Researcher: What does the starting design look like? It is a 74-residue minibinder against an EVE domain-containing protein from Bacteroidota.

Target sequence: MCSMHSGAHNLEHLTKHASLAVGVRRSELREGDVLMLYTRNSVYTARFLGKGRFAVTGGWFDLNTGSPDEIAITGSTWGGKCIHRELVASPGMRVEFGNRVVTSVLQRVVRIPATLLN

Starting binder: MSAKEYALKGLKTAKEAAGISDEKFKKIVEIYNKIMKEADGVSEEEQLKVLKRYEDELLKYSKIALIILYFVLQ

Predicted starting complex, target first:
Amino acid sequence: MCSMHSGAHNLEHLTKHASLAVGVRRSELREGDVLMLYTRNSVYTARFLGKGRFAVTGGWFDLNTGSPDEIAITGSTWGGKCIHRELVASPGMRVEFGNRVVTSVLQRVVRIPATLLN
Amino acid sequence: MSAKEYALKGLKTAKEAAGISDEKFKKIVEIYNKIMKEADGVSEEEQLKVLKRYEDELLKYSKIALIILYFVLQ
Repeated sequence: MCSMHSGAHNLEHLTKHASLAVGVRRSELREGDVLMLYTRNSVYTARFLGKGRFAVTGGWFDLNTGSPDEIAITGSTWGGKCIHRELVASPGMRVEFGNRVVTSVLQRVVRIPATLLN
Repeated sequence: MSAKEYALKGLKTAKEAAGISDEKFKKIVEIYNKIMKEADGVSEEEQLKVLKRYEDELLKYSKIALIILYFVLQ
């Protein structure tokens, strides 16, 4: 049997460091980080490019532009008038992109640090 | 949306964002189909065991695919 318990460097390790996020703050992001944004009917993937820009696929972008699309994330909102610009994404809130597209309410956010993807 | 649908949409969106080649993506989808078939109708604990059986095969192609499937099966 080839299997040593190196699984700690595989599934358990990857899932420990990729997190089901309570909310993702702009200051936490590092270039190359990937966010998976789950709504009831769609999935968006946003890769942080640095300087406030993201490569976004999924959801509205699949139906309306060529994906991936490079865009800013303005912040999170409950759908009212206020946008929390420091919260890039949070479960229970919507995400507004720089083109004014707003998602439906996020059910789940997963952050995958760039260091896991090297 | 079902777990199977979430997983496939997640893999498709991640393919573009992570720059996964069409050839690698085809292999990932083949493995995903096996996982979803074997995980259908079993407990969450058993679904994780199914995922663990395919862990090394998935990792040949993509760490992000493994992460996506893990969070979908939770």

Modeller: All structures and outcomes here are computed predictions, and none is a measurement. The binder's first helix lies across the target's strands, near Tyr38, Val43, Thr45 and Thr57. Its third and fourth helices meet the target's Leu11, and the fourth continues past Leu14, Ile112 and Met36.

Researcher: What does the first round, methionine in place of the binder's Ala17, do?

Modeller: It is predicted to bind more weakly. Ala17, in the first helix, packs against the target's Thr45, and its backbone hydrogen-bonds to Arg47. With methionine there is no reliable pose to explain the loss. The starting design remains the current lead.

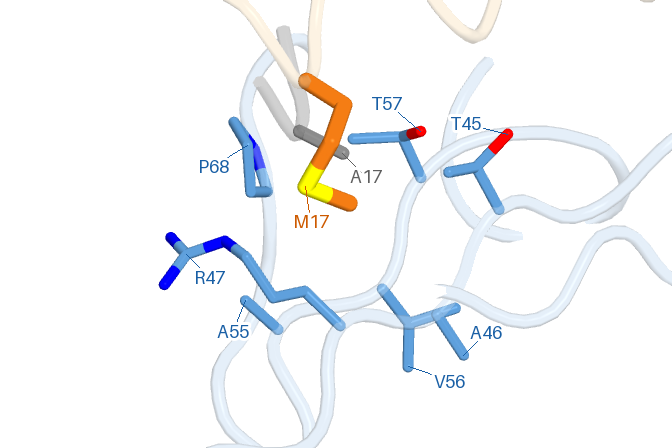
Methionine in place of Ala17 near the target's Thr45, Arg47 and Thr57, with the old side chain gray, the new one orange and target residues blue. These views use one predicted model apiece and draw its polar contacts as dashes; the description keeps to bonds found in a majority of the models.

Researcher: And methionine in place of Leu51, with glutamate in place of Phe71?

Modeller: That pair is predicted to be very damaging, and its pose is uncertain. Leu51 touches the target's Leu11, while Phe71 rests on its Ala18, Ser19, Leu20 and Val110. A charge probably suits that largely nonpolar patch poorly, but either edit could be responsible.

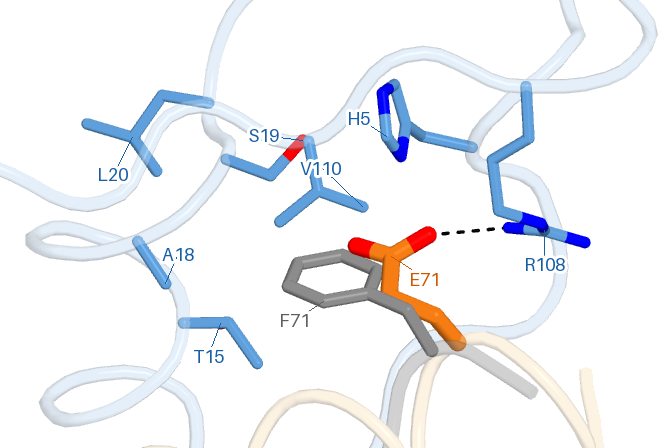
Glutamate in place of Phe71, with the target's Ala18, Leu20 and Val110.

Researcher: What about lysine in place of Asp56?

Modeller: This design is predicted to bind more tightly and becomes the current lead. Neither side chain at this third-helix position touches the target steadily, though the binder's Lys63 gains contact with the target's His9. The charge reversal may act indirectly.

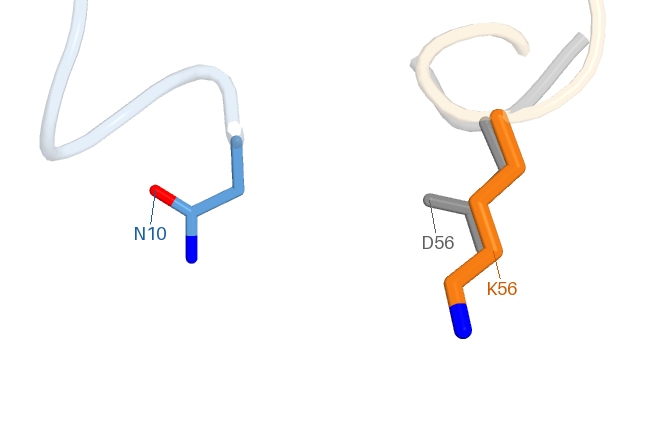
Lysine in place of Asp56, with the target's Asn10.

Researcher: How does arginine in place of Lys9 fare, alongside arginine in place of Tyr70?

Modeller: Together they are predicted to be damaging. Arg9 keeps the contact with the target's Val43 and adds a hydrogen bond to its Asn41 backbone. Arg70, like the tyrosine, lies against the target's Leu11 and Thr15. The contacts leave the loss unexplained.

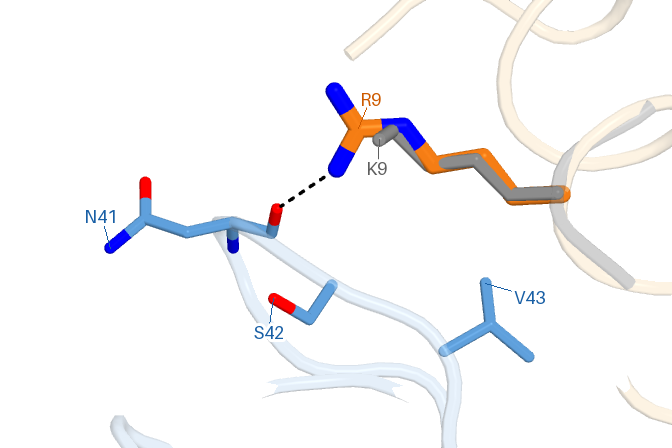
Arginine in place of Lys9, with the target's Asn41 and Val43.

Researcher: Suppose we have histidine in place of Leu51 and tyrosine in place of Glu55?

Modeller: The result is predicted to bind far more weakly, without a dependable pose. Both original residues touch the target's Leu11, and Glu55 hydrogen-bonds to its backbone. Two rings may fit badly there, though their effects cannot be separated.

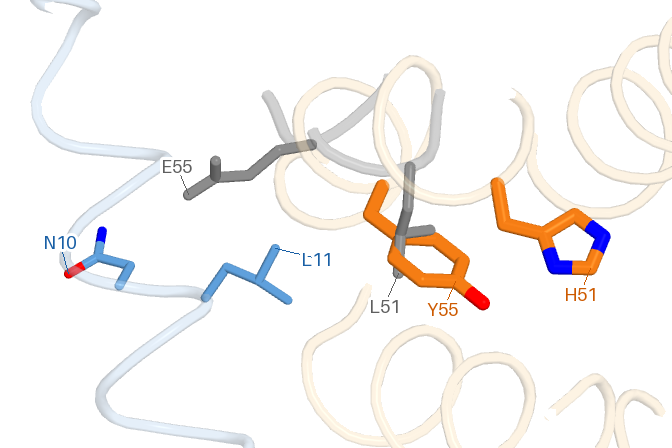
Histidine in place of Leu51 and tyrosine in place of Glu55, with the target's Asn10 and Leu11.

Researcher: What happens with tryptophan in place of Ile68?

Modeller: It is predicted to bind more weakly. Isoleucine, in the fourth helix, sits against the target's Met36, and tryptophan reaches Tyr38 and Val43 as well. Touching more surface need not mean fitting it better.

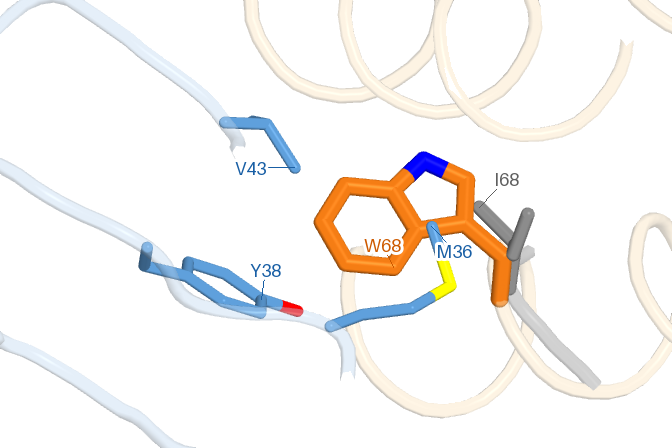
Tryptophan in place of Ile68, with the target's Met36, Tyr38 and Val43.

Researcher: And valine in place of Ile64?

Modeller: That edit is predicted to be severely damaging. Isoleucine packs against the target's Ile112, whereas valine only grazes Ile112 and Leu117. Losing one carbon seems to loosen a close hydrophobic fit.

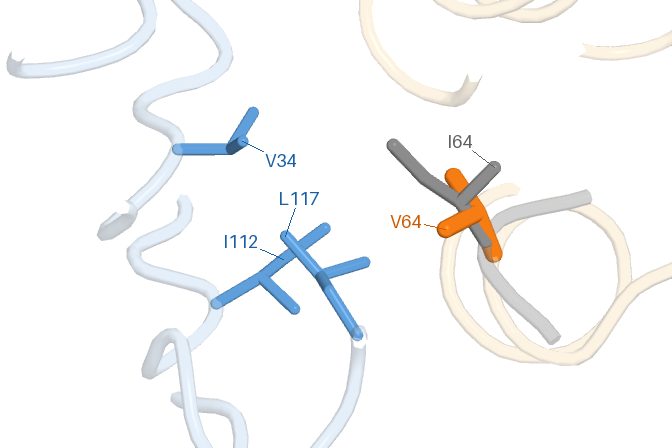
Valine in place of Ile64, with the target's Ile112 and Leu117.

Researcher: What does valine in place of Ile68 give?

Modeller: A design predicted to bind more weakly. Firm contact with the target's Met36 fades to a light touch on Met36 and Tyr38. Since tryptophan also loses here, isoleucine's particular shape probably matters.

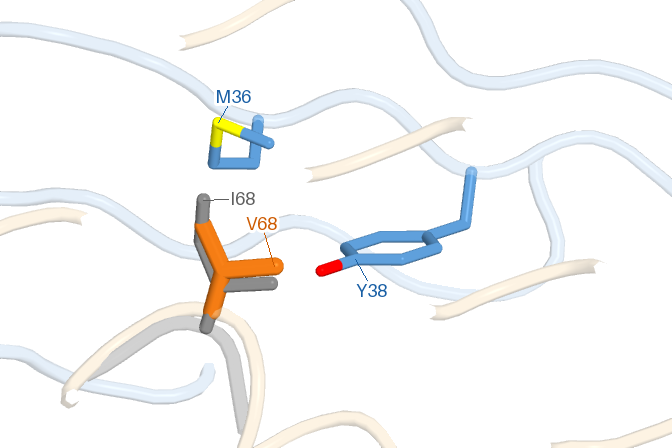
Valine in place of Ile68, with the target's Met36 and Tyr38.

Researcher: How about leucine in place of Tyr6, with glutamate in place of Leu8?

Modeller: The combination is predicted to be highly damaging. Tyr6 packs against the target's Tyr38 and Val43 and hydrogen-bonds to its Thr39 backbone. Leucine loses that bond and scarcely reaches those side chains. Position 8 has no steady contact either way, but could affect the helix. The binder's Glu16 also ends up near the target's like-charged Asp62.

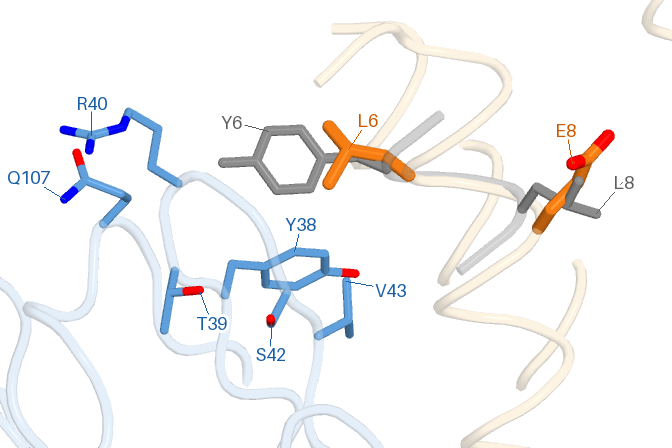
Leucine in place of Tyr6 and glutamate in place of Leu8, with the target's Tyr38, Thr39 and Val43.

Researcher: And a round with aspartate in place of Glu55 and valine in place of Leu66?

Modeller: It is predicted to bind more weakly. The shorter aspartate still touches the target's Leu11, but loses the backbone hydrogen bond and the contact with Asn10. Val66 keeps Leu11 and adds Leu14, while the binder's Thr13 stops packing against the target's Thr57. The lost bond is one plausible cause.

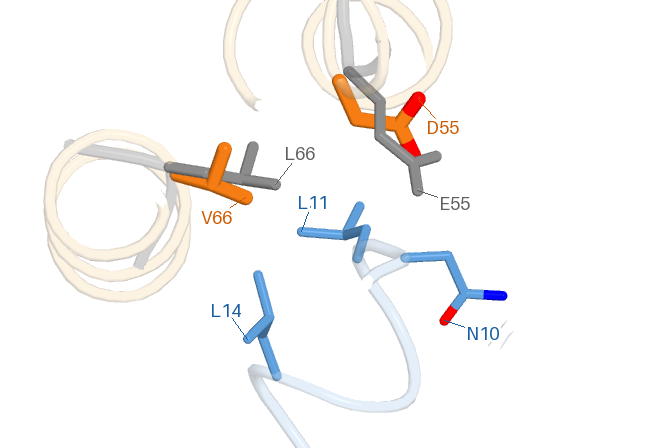
Aspartate in place of Glu55 and valine in place of Leu66, with the target's Asn10, Leu11 and Leu14.

Researcher: What follows from valine in place of Ile67?

Modeller: The design is predicted to bind much more weakly. Isoleucine bridges the target's Leu14 and Ile112. Valine keeps Ile112 and touches the target's Ala18, but gives up Leu14, which suggests the extra reach matters.

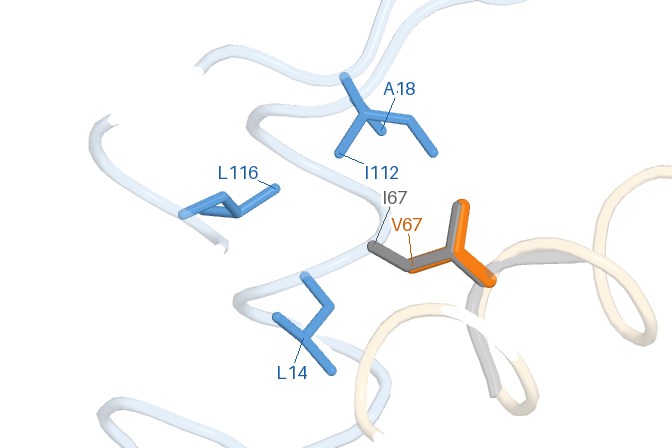
Valine in place of Ile67, with the target's Leu14, Ala18 and Ile112.

Researcher: And tyrosine in place of Ile68?

Modeller: Tyrosine is predicted to be very damaging. The isoleucine's contact with the target's Met36 gives way to an unresolved pose. Size alone cannot explain this, since the larger tryptophan costs less.

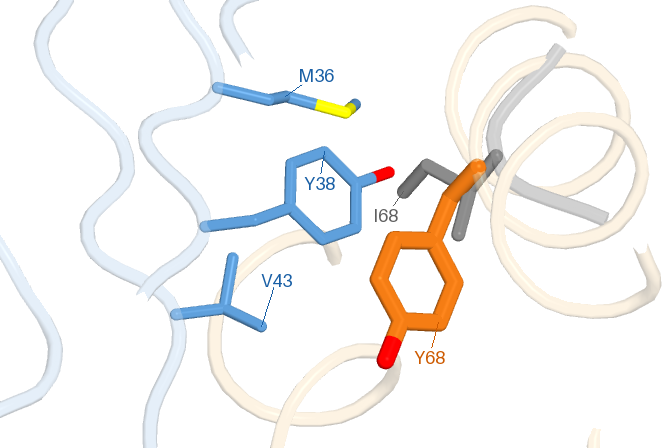
Tyrosine in place of Ile68, with the target's Met36, Tyr38 and Val43.

Researcher: What about tryptophan in place of Leu51?

Modeller: It is predicted to bind far more weakly, with no trustworthy pose. This edit comes alone, so position 51 itself appears sensitive. Leucine's shape may be what suits the target's Leu11.

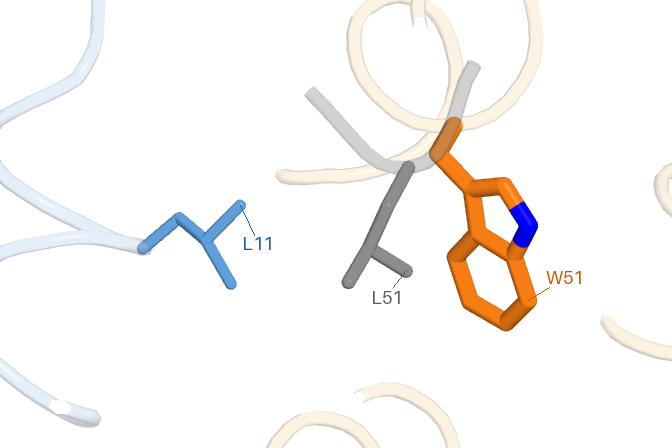
Tryptophan in place of Leu51, with the target's Leu11.

Researcher: How does histidine in place of Glu16 fare?

Modeller: That edit is predicted to be advantageous, and joins Lys56 in the current lead. Histidine keeps the contact with the target's Thr57 and adds Pro68. Removing a negative charge near the target's Asp62 may also help.

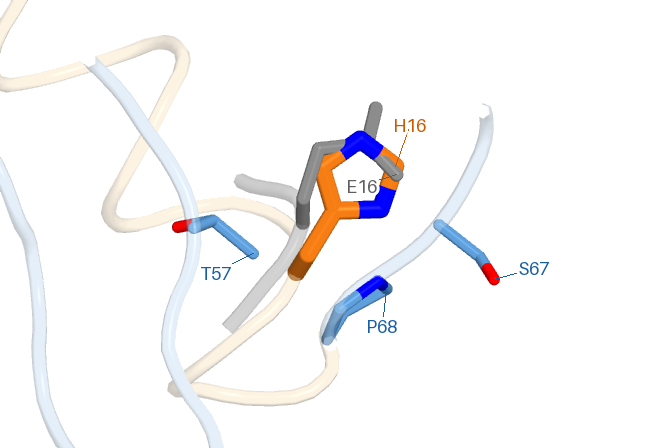
Histidine in place of Glu16, with the target's Thr57 and Pro68.

Researcher: And tyrosine in place of Ile64?

Modeller: This one is predicted to bind much more weakly, and no clear pose emerges. With valine also costly, the space beside the target's Ile112 seems closely matched to isoleucine.

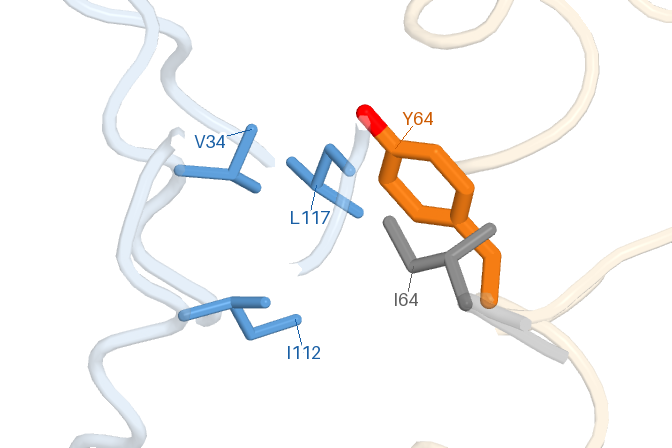
Tyrosine in place of Ile64, with the target's Val34, Ile112 and Leu117.

Researcher: What about lysine in place of Gly10, plus glutamate in place of Lys63?

Modeller: The pair is predicted to be severely damaging, leaving the pose uncertain. Gly10 skims the target's Met36, Val43 and Thr45, perhaps with little room for a side chain. Lys63 hydrogen-bonds to the backbone of the target's Leu116 and Asn118, and glutamate's side chain cannot donate such bonds. Either edit might account for the loss.

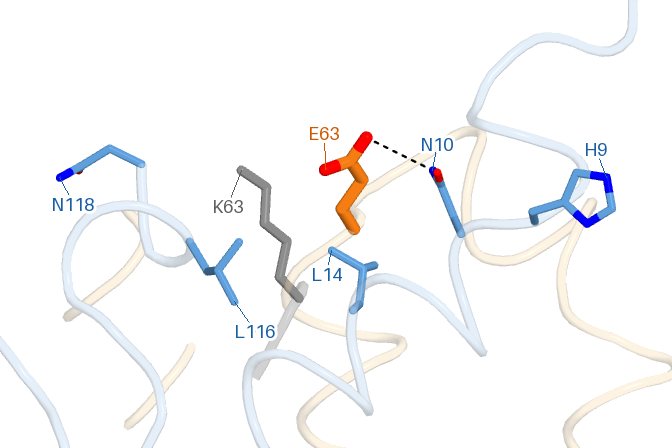
Glutamate in place of Lys63, with the target's Leu14, Leu116 and Asn118.

Researcher: And tyrosine in place of Leu59, with leucine in place of Phe71?

Modeller: That design is predicted to bind far more weakly and has no settled pose. Leu59 only brushes the target's His9, Asn10 and Leu14, while Phe71 covers the patch around its Leu20 and Val110. The ring may be important, but neither round isolates its removal.

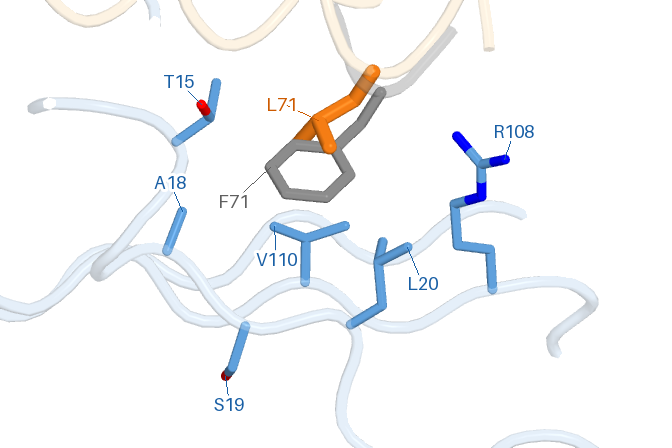
Leucine in place of Phe71, with the target's Ala18, Leu20 and Val110.

Researcher: What happens with lysine in place of His16 and methionine in place of Ala17?

Modeller: Together they are predicted to be advantageous, and both enter the current lead. Lys16 keeps the target's Thr57, gives up Pro68 and forms a salt bridge with Asp62. Met17 spreads from the target's Thr45 across Arg47, Ala55, Val56, Thr57 and Pro68. The same methionine is unfavorable in the starting design, so its effect may depend on its surroundings, or lysine may outweigh it.

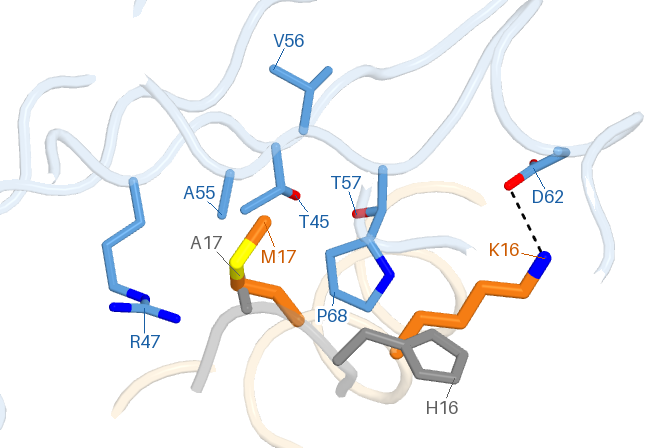
Lysine in place of His16 and methionine in place of Ala17, with the target's Thr45, Thr57 and Asp62.

Researcher: And phenylalanine in place of the binder's Ala18?

Modeller: It is predicted to bind more tightly, making this the current lead. Alanine has no steady contact, whereas the ring reaches the target's Val34 and Leu117, probably covering hydrophobic surface that was unused.

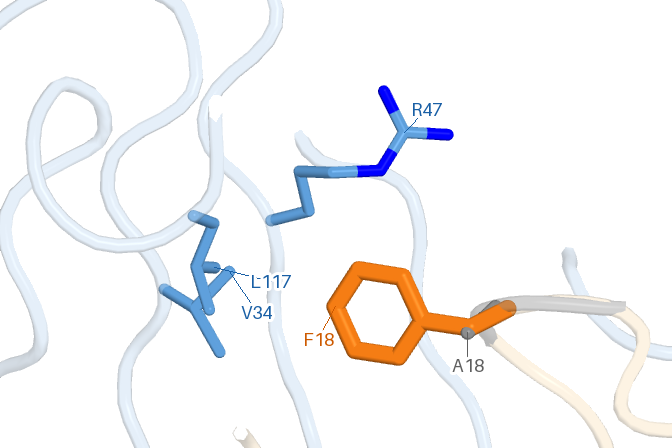
Phenylalanine in place of the binder's Ala18, with the target's Val34 and Leu117.

Researcher: Which design is best overall?

Modeller: That last one, carrying Lys16, Met17, Phe18 and Lys56. It is predicted to bind far more tightly than the start, with a confidently modelled interface.

Final binder: MSAKEYALKGLKTAKKMFGISDEKFKKIVEIYNKIMKEADGVSEEEQLKVLKRYEKELLKYSKIALIILYFVLQ

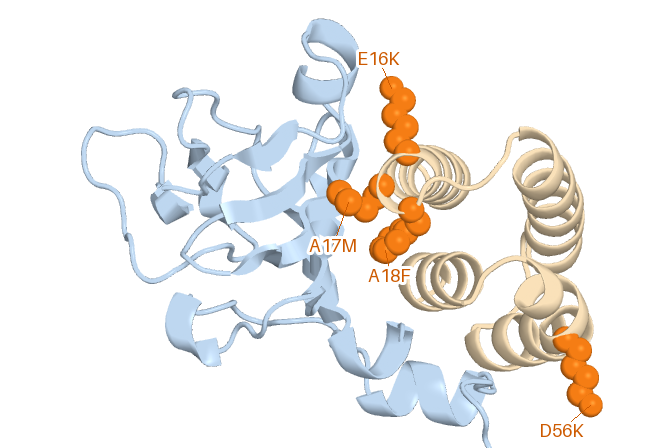
The final complex, with the target pale blue, the binder pale orange and side chains that differ from the start as orange spheres.

Researcher: So what does this target want from a binder?

Modeller: The predictions favor closely fitted hydrophobic side chains: isoleucines at binder positions 64, 67 and 68 against the target's Ile112, Leu14 and Met36, and leucine at 51 against its Leu11. Avoid valine at those isoleucines, and aromatic rings at 51, 64 and 68. Paired edits suggest, less firmly, keeping the binder's Phe71 for packing, Gly10 for its small size, and Tyr6, Glu55 and Lys63 for hydrogen bonds to the target's backbone.

For gains, the predictions favor lysine over aspartate at 56 and a nonacidic residue at 16, best modelled as lysine facing the target's Asp62 with methionine beside it at 17. At 18 they favor phenylalanine, reaching the target's Val34 and Leu117.